The target is PTS sugar transporter subunit IIA from Lactobacillales.

Target sequence: MDIRDLLLKNVMIMDLKGTTKEAVIDEMVAKYHAEGIVTDADEYRNDILKRESESTTGIGEGIAMPHAKDSAVTRATVLFAKSTKGVDFNALDGQPVHLFFMIAAPEGANNEHLAALAALSSTFDQ

Starting nanobody, numbered sequentially along the chain: QVQLQESGGGLVQAGGSLRLSCAASGNIFFSFAMGWYRQAPGKEREFVAAITSRQYTKYADSVKGRFTISRDNAKNTVYLQMNSLKPEDTAVYYCASILDFYWGQGTQVTVSS

Modelled complex:
């Protein structure tokens, strides 16, 4: 699967307005809800924040991959979002995050499929 | 298919040391960061340490200064050196990708007083 095929099926935010972790998560979840990918924004937001509280998804080099499986997700999807100023995500390398790939998955989604989506998303800025 | 296999757990007296290893196979070398988590009986799983492919590290406050995570990218292996062990470090220790799509089976660490 080509990364461009994946991105053509996904929602995008080219200029995140939020300046905090929670604010950018709220923006991304709101976009998912507006596009019908997520049917319950509050539930999904809470699942994303719970996952993030266990350990950061800011994996370094300006990238974060917030994610959760949730019954409110209608299909496996990746949302791309960009923050020009960067956001403190408590990333593993201590740097601000500029590129976000929010991975939405239905409750029973296959972990290998989600890992493949994450790996493909990481090649976007190349 | 990715597989993670932990080793190096066991019984040790307080103040002692253990070194955990995690061998990864399959296509895990795409992993951006690897980490160690632990779960004590009746408690939720908690983050212990992580290391990126570029060798940046992060630790839970409870283990800073006592535990050291390292990785050998050529061997696709992650290590956790645990020094000055305390009874509260008793748990099953799991190796995982930091995005938690892949988990090992766990290795028991028991620290006696």
């Amino acid at each position: 699967m080509d990364i461009r095929d994946l991105l053509l099926k996904n929602v995008m935010i080219m200029d995140l307005k939020g300046t905090t972790k929670e604010a950018v998560i709220d923006e991304m979840v709101a976009k998912y809800h507006a596009e019908g990918i997520v049917t319950d924004a509050d539930e999904y937001r809470n699942d994303i924040l719970k996952r993030e509280s266990e350990s950061t998804t800011g994996i370094g080099e300006g990238i974060a991959m917030p994610h959760a499986k949730d019954s409110a997700v209608t299909r496996a999807t990746v949302l791309f979002a960009k923050s020009t100023k960067g956001v403190d995500f408590n990333a593993l390398d201590g740097q601000p995050v500029h590129l976000f790939f929010m991975i939405a998955a239905p409750e029973g989604a296959n972990n290998e499929h989600l890992a493949a989506l994450a790996a493909l998303s990481s090649t976007f800025d190349q | 298919q990715v597989q993670l296999q932990e080793s190096g757990g066991g019984l040790v007296q307080a103040g002692g040391s253990l070194r955990l290893s995690c061998a990864a196979s399959g296509n895990i070398f795409f992993s951006f960061a690897m980490g160690w988590y632990r779960q004590a009986p009746g408690k939720e799983r908690e983050f212990v340490a992580a290391i990126t492919s570029r060798q940046y590290t992060k630790y839970a406050d409870s283990v800073k200064g006592r535990f050291t995570i390292s990785r050998d990218n050529a061997k696709n292996t992650v290590y956790l050196q645990m020094n000055s062990l305390k009874p509260e470090d008793t748990a099953v220790y799991y190796c995982a990708s930091i995005l938690d799509f892949y988990w090992g089976q766990g290795t028991q660490v028991t620290v006696s007083s």

All structures and effects on binding come from computational prediction, and none is measured.

## Trial 1

The F32->W + Y102->R variant shows greatly reduced predicted binding. In the starting design, F32 in CDR1 rests on target I59, M65, A119 and S122, and Y102 in CDR3 lies against target E112 and A115. The variant cannot be placed reliably, so whether the larger ring or the new charge is responsible remains open.

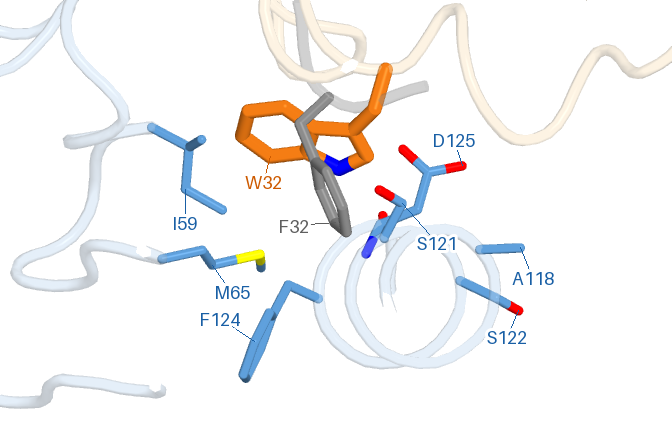
F32->W near target I59, M65, A118 and S122, with the old side chain gray, the new one orange and target residues blue. Only one of the repeated predictions is pictured each time, with dashes for its possible hydrogen bonds; the text follows the consensus of the predictions, so the two can differ.

## Trial 2

Status of F32->I + A33->M + R54->K + D100->G: predicted affinity falls far below that of the starting design, with no dependable bound structure. Binder D100 normally forms a salt bridge with target R51 and a hydrogen bond with H67, and glycine has no side chain for either. The binder also gives up its ring at 32, gains bulk at 33 and alters the residue paired with target E61, so no single cause stands out.

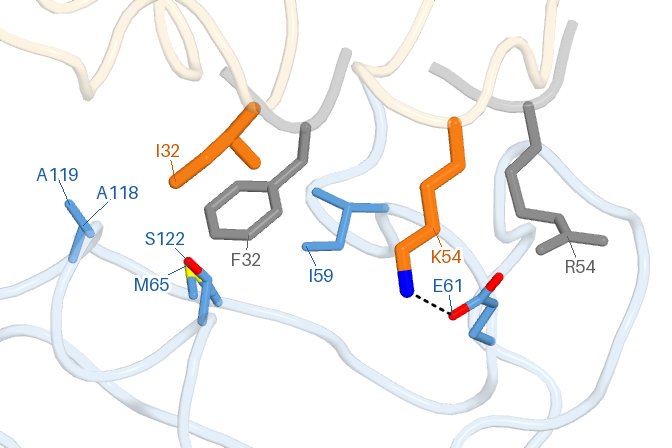
F32->I and R54->K with target I59, E61, M65, A119 and S122.

## Trial 3

If we introduce T52->S, what we see is tighter predicted binding. This CDR2 threonine presses against target L92, whereas serine, a methyl group smaller, only grazes L92 and I59. Binder Y56 now reaches L92, suggesting that the smaller residue lets the loop settle around the leucine. This variant becomes the working design.

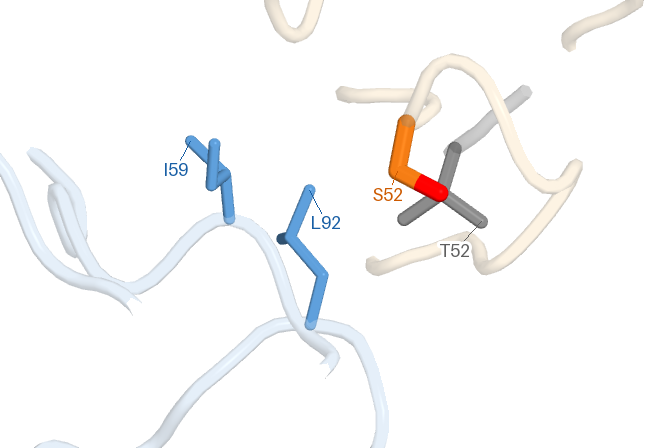
T52->S beside target I59 and L92.

## Trial 4

As far as predicted binding goes, I28->T + S31->L + A33->M + S52->T is strongly detrimental. Binder positions 28 and 31 make no lasting contact before or after, while M33 and the restored T52 both press on target L92. The binder shifts: its F29 and F30 gain contacts, but its I98 loses target R51, T56 and T57. Crowding near L92 is a plausible cause, consistent with trial 3.

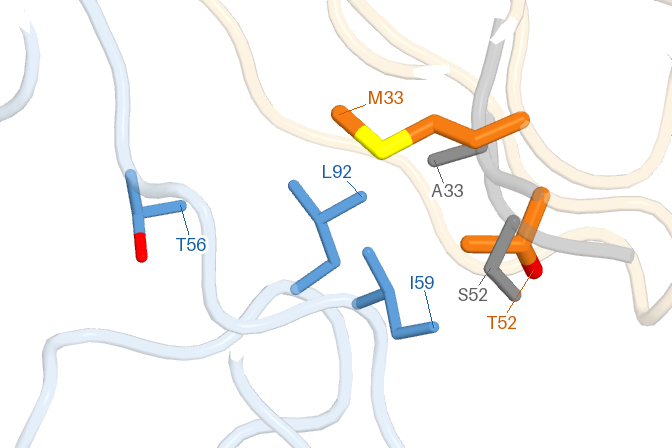
A33->M and S52->T with target T56, I59 and L92.

## Trial 5

The binder is changed by I28->P + Y56->L, and a large predicted impairment follows. Binder Y56 spans target L92 and D93, but leucine retains only D93. Proline at 28 just brushes target A115 and restricts the CDR1 backbone. Either the lost ring or the stiffer loop could account for the drop.

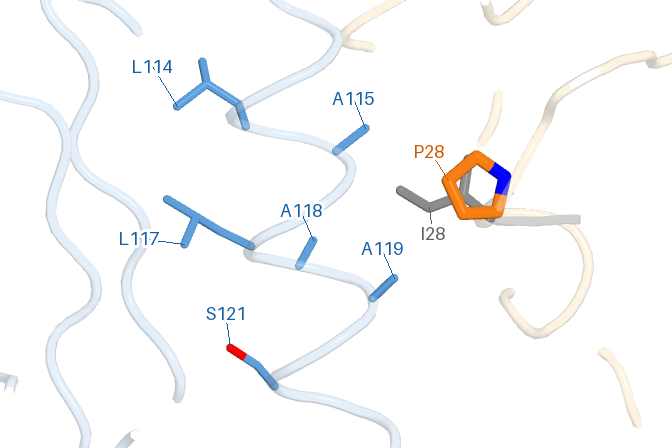
I28->P near target L114, A115, A118 and A119.

## Trial 6

The S31->L + R54->K + I98->G + F101->L variant shows much weaker predicted binding. Binder L31 stays clear of the target, and K54 preserves the salt bridge with target E61. In CDR3, G98 gives up isoleucine's contacts with target T56, T57 and I59 and the backbone hydrogen bond to R51, while L101 still meets target H67. Binder L99 moves from target M65 to T57 and I59. The rearrangement points to CDR3 without singling out a swap.

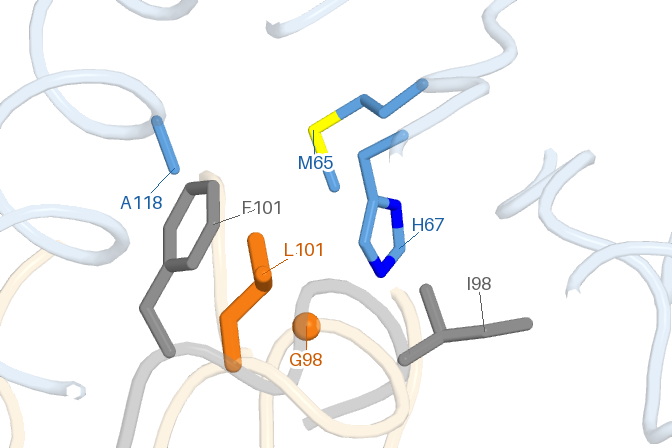
F101->L and I98->G with target M65, H67 and A118, the old binder overlaid on the new pose.

## Trial 7

Status of F32->Y + Y102->H: predicted affinity is about the same as for the working design. Binder F32 here touches only target M65. Tyrosine adds I59, A118, A119 and S122, hydrogen bonding to S122 and the backbone of both alanines. Binder H102 meets target N111, where tyrosine had no lasting partner. The extra contacts bring no net gain, perhaps because burying polar groups costs their bonds to water. Neither swap is kept.

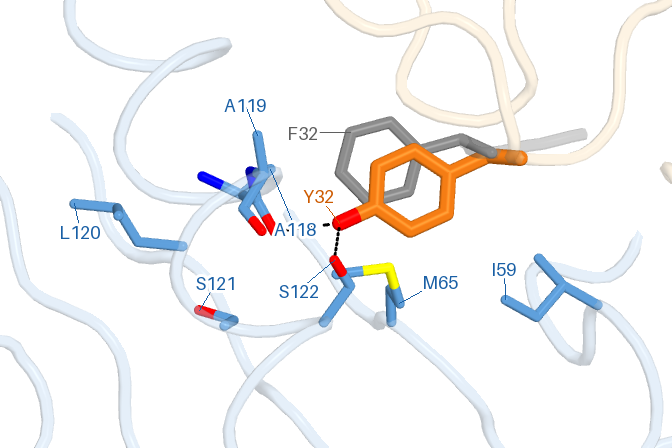
F32->Y among target I59, M65, A118, A119 and S122.

## Trial 8

If we introduce A33->E + D100->P, we see far looser predicted binding and no reliable pose. Glutamate puts a charge where binder A33 skims hydrophobic target I59 and L92. Proline removes the carboxylate that engages target R51 and H67, and constrains CDR3. Either change could be costly.

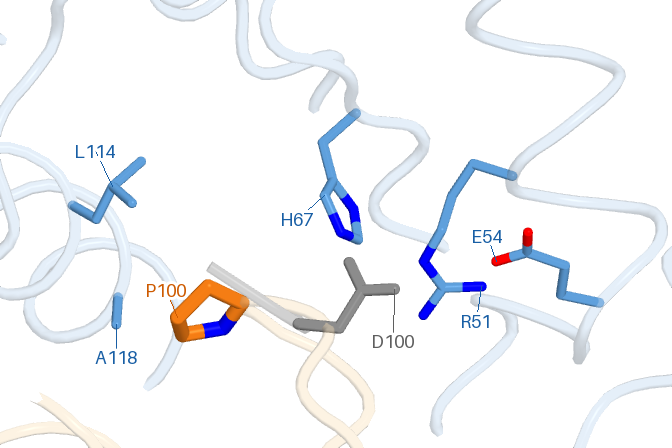
D100->P near target R51, E54 and H67.

## Trial 9

For predicted binding, S52->Y + R54->K + K58->F + L99->H is highly detrimental, leaving the binder's placement uncertain. Tyrosine adds bulk at 52, where trimming helped. Phenylalanine cannot reproduce binder K58's hydrogen bond to target N90, and histidine brings polarity where binder L99 meets target M65. These possible costs cannot be separated.

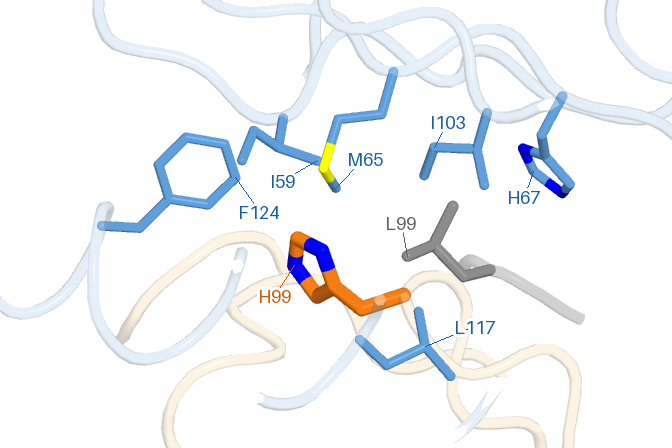
L99->H near target I59, M65 and H67, the variant overlaid on the earlier design's pose.

## Trial 10

The binder is changed by I28->V + I98->G, and what follows is enhanced predicted binding. Position 28 remains out of contact, and glycine sheds I98's contacts with target R51, T56, T57 and I59. The pose shifts, with binder A50 leaving target L92, F29 reaching target A119 and L120, and F30 reaching A115. A more flexible CDR3 may let CDR1 settle on that helix, though neither swap is tried alone. I98->G is also part of trial 6, so its accompanying swaps evidently matter. Both changes enter the working design.

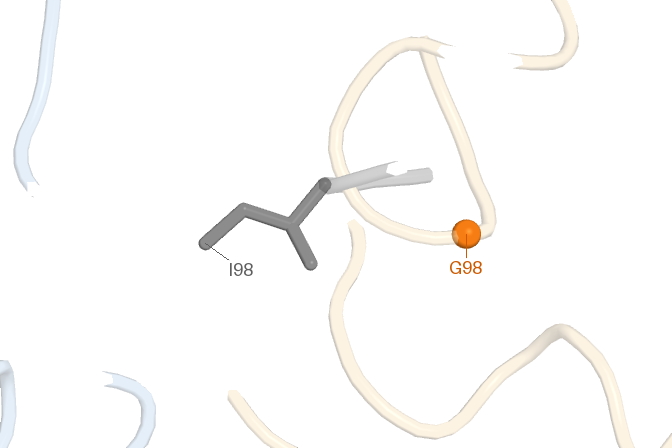
I98->G with the old binder overlaid on the new pose and no target residue near enough to draw.

## Trial 11

The D100->N + F101->M variant shows sharply reduced predicted binding. Binder N100 escapes the like charge of target E54 and hydrogen bonds to S55, but forfeits the R51 salt bridge and the H67 hydrogen bond. Binder M101 keeps target H67, L114 and A115 and adds a backbone hydrogen bond to N111, yet misses A118. CDR1 also loses its recently gained helix contacts. The new hydrogen bonds apparently cannot make up for these losses.

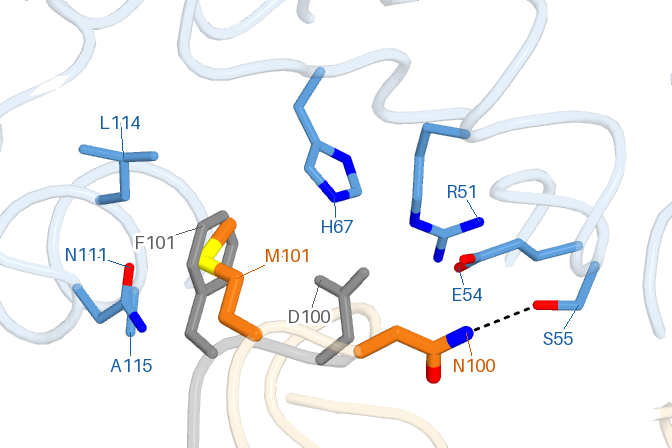
F101->M and D100->N with target R51, E54, S55, H67, N111, L114 and A115.

## Trial 12

Status of F29->S + F30->Y + R54->K + T57->S: predicted affinity improves over the working design. Binder S29 largely withdraws from target A119 and L120, while Y30 covers target A115, A116 and A119 as phenylalanine did. Binder K54 maintains the salt bridge with target E61, and S57, like threonine, only skims target L92. Binder K58 trades a hydrogen bond to the backbone of target A91 for packing against it. These contacts offer no clear reason for the gain. All four swaps are carried forward.

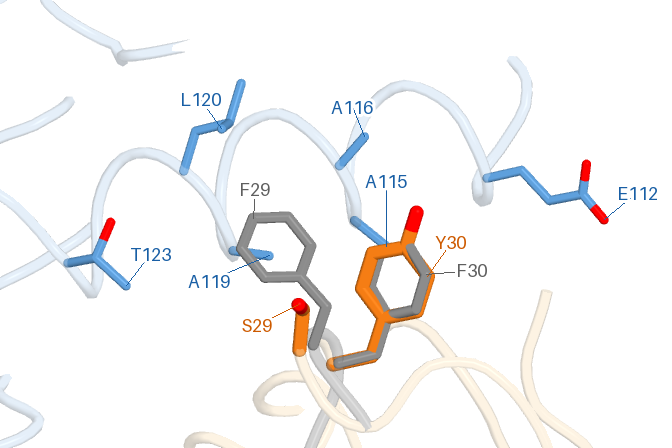
F30->Y and F29->S along target A115, A116, A119 and L120.

## Trial 13

If we introduce S52->L + S57->I + D100->Q + F101->W, predicted binding becomes much looser and no trustworthy complex emerges. Both binder serines lie near target L92 and are replaced by bulkier residues. Glutamine removes the charge facing target R51, and tryptophan enlarges a ring already fitted against target H67, L114, A115 and A118. Crowding and the lost charge may both contribute.

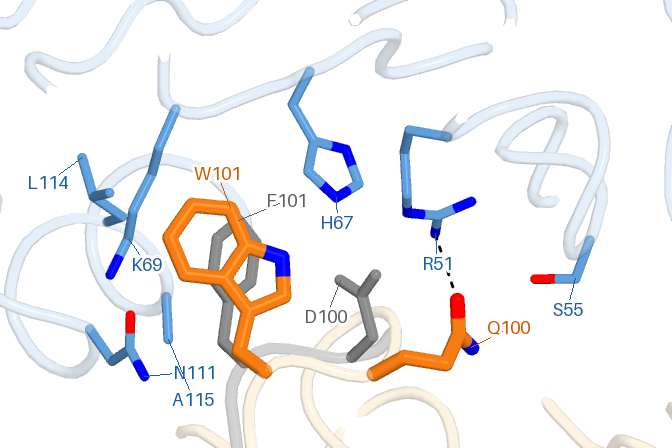
F101->W and D100->Q near target R51, S55, H67, L114 and A115.

## Trial 14

On its own, F101->L is very detrimental to predicted binding. Leucine keeps target L114 and A115 but loses H67, A118 and the backbone hydrogen bond to N111. Farther away, binder Y37 parts from target E54, and binder Y56 from target E61. Hydrophobicity alone seems insufficient, and phenylalanine's size and flat shape probably matter. This swap may also explain much of trial 6.

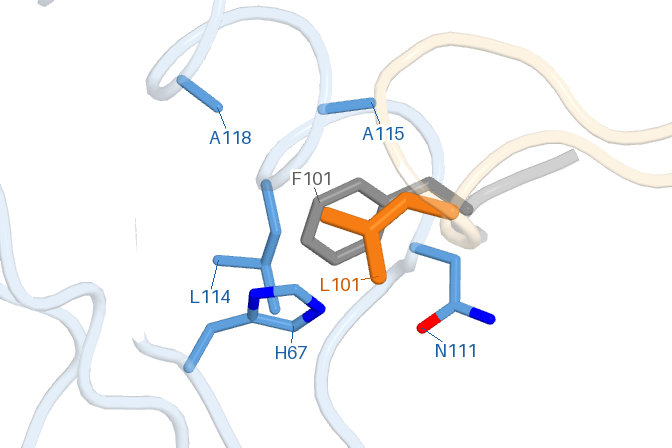
F101->L with target H67, N111, L114, A115 and A118.

## Trial 15

The binder is changed by K54->I + Y56->L + F101->G + Y102->A. A severe predicted impairment follows, with no credible pose. The CDR2 swaps remove the amine and hydroxyl that engage target E61, and the CDR3 swaps strip the rings from the target helix around A115. Given trial 14, losing F101 might be enough by itself.

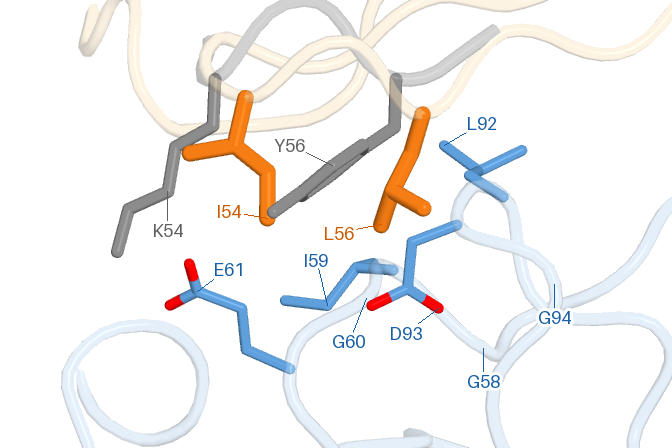
Y56->L and K54->I near target E61, L92 and D93, the variant overlaid on the earlier design's pose.

## Trial 16

The F32->W + F101->D variant shows far lower predicted binding. Binder W32 holds target I59 and M65 but loses A118, A119 and S122. Binder D101 brings a charge to a largely nonpolar site and makes only glancing contact with target H67, K69 and L114. The pose shifts, and binder Y30 leaves target A116 and A119. Both swaps probably disturb the fit along the helix.

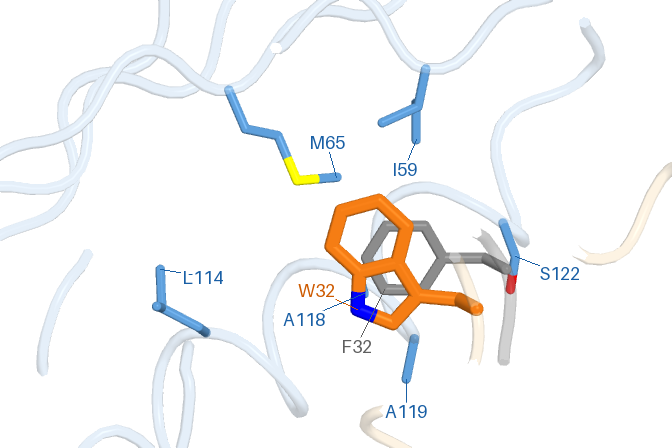
F32->W with target I59, M65, A118, A119 and S122.

## Trial 17

Status of Y30->F: predicted affinity drops far below that of the working design. Either ring lies on target A115, A116 and A119, yet binder F32 now loses target M65, and binder Y56 loses target E61. The hydroxyl has no identified hydrogen bond to the target, so local contacts do not explain its importance. The reversal does suggest that F30->Y contributes to the gain in trial 12.

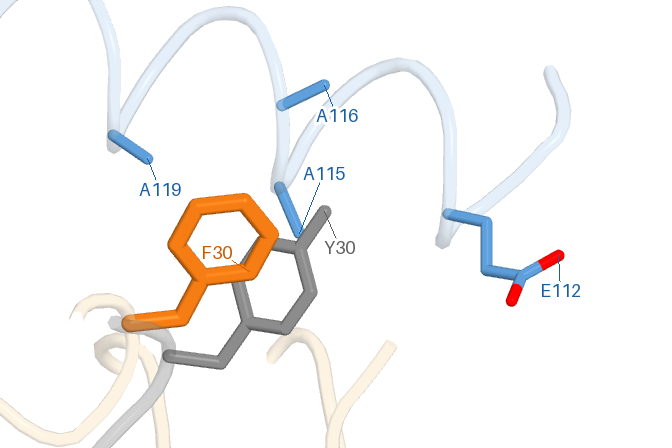
Y30->F beside target E112, A115, A116 and A119.

## The final design and what the target favors

The best design is that of trial 12, carrying I28->V + F29->S + F30->Y + T52->S + R54->K + T57->S + I98->G. Its interface is modelled with confidence, and it is predicted to bind far better than the start.

Final sequence: QVQLQESGGGLVQAGGSLRLSCAASGNVSYSFAMGWYRQAPGKEREFVAAISSKQYSKYADSVKGRFTISRDNAKNTVYLQMNSLKPEDTAVYYCASGLDFYWGQGTQVTVSS

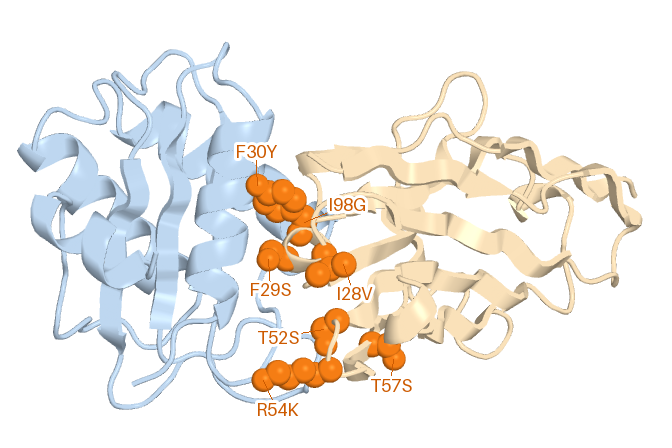
The whole final complex, with the target pale blue, the binder pale orange and side chains that differ from the start as orange spheres.

The predictions favor aromatic binder residues along the target helix from E112 to S122. Single swaps support tyrosine over phenylalanine at 30 and phenylalanine over leucine at 101. Binder F32 links this helix to target I59 and M65, with tyrosine tolerated in one paired swap. Binder Y102 covers target E112 and A115, and binder L99 supplies a hydrophobic side chain for target T57, I59, M65 and H67.

Around this core, the models favor complementary polar groups: an aspartate at binder 100 for target R51 and H67, a positive residue at 54 and a tyrosine at 56 for target E61, and a lysine at 58 for target N90. The evidence here comes from combined swaps. Framework Y37, R45 and F47 meet target E54 and S55 but are never varied.

Small residues also have a place: serine is favored at binder 52, near target L92, and glycine at 98 accompanies a predicted gain. The predictions argue against replacing F101 or Y30 and, less directly, against bulk at 33 or 52, tryptophan at 32, leucine at 56 and loss of the charge at 100.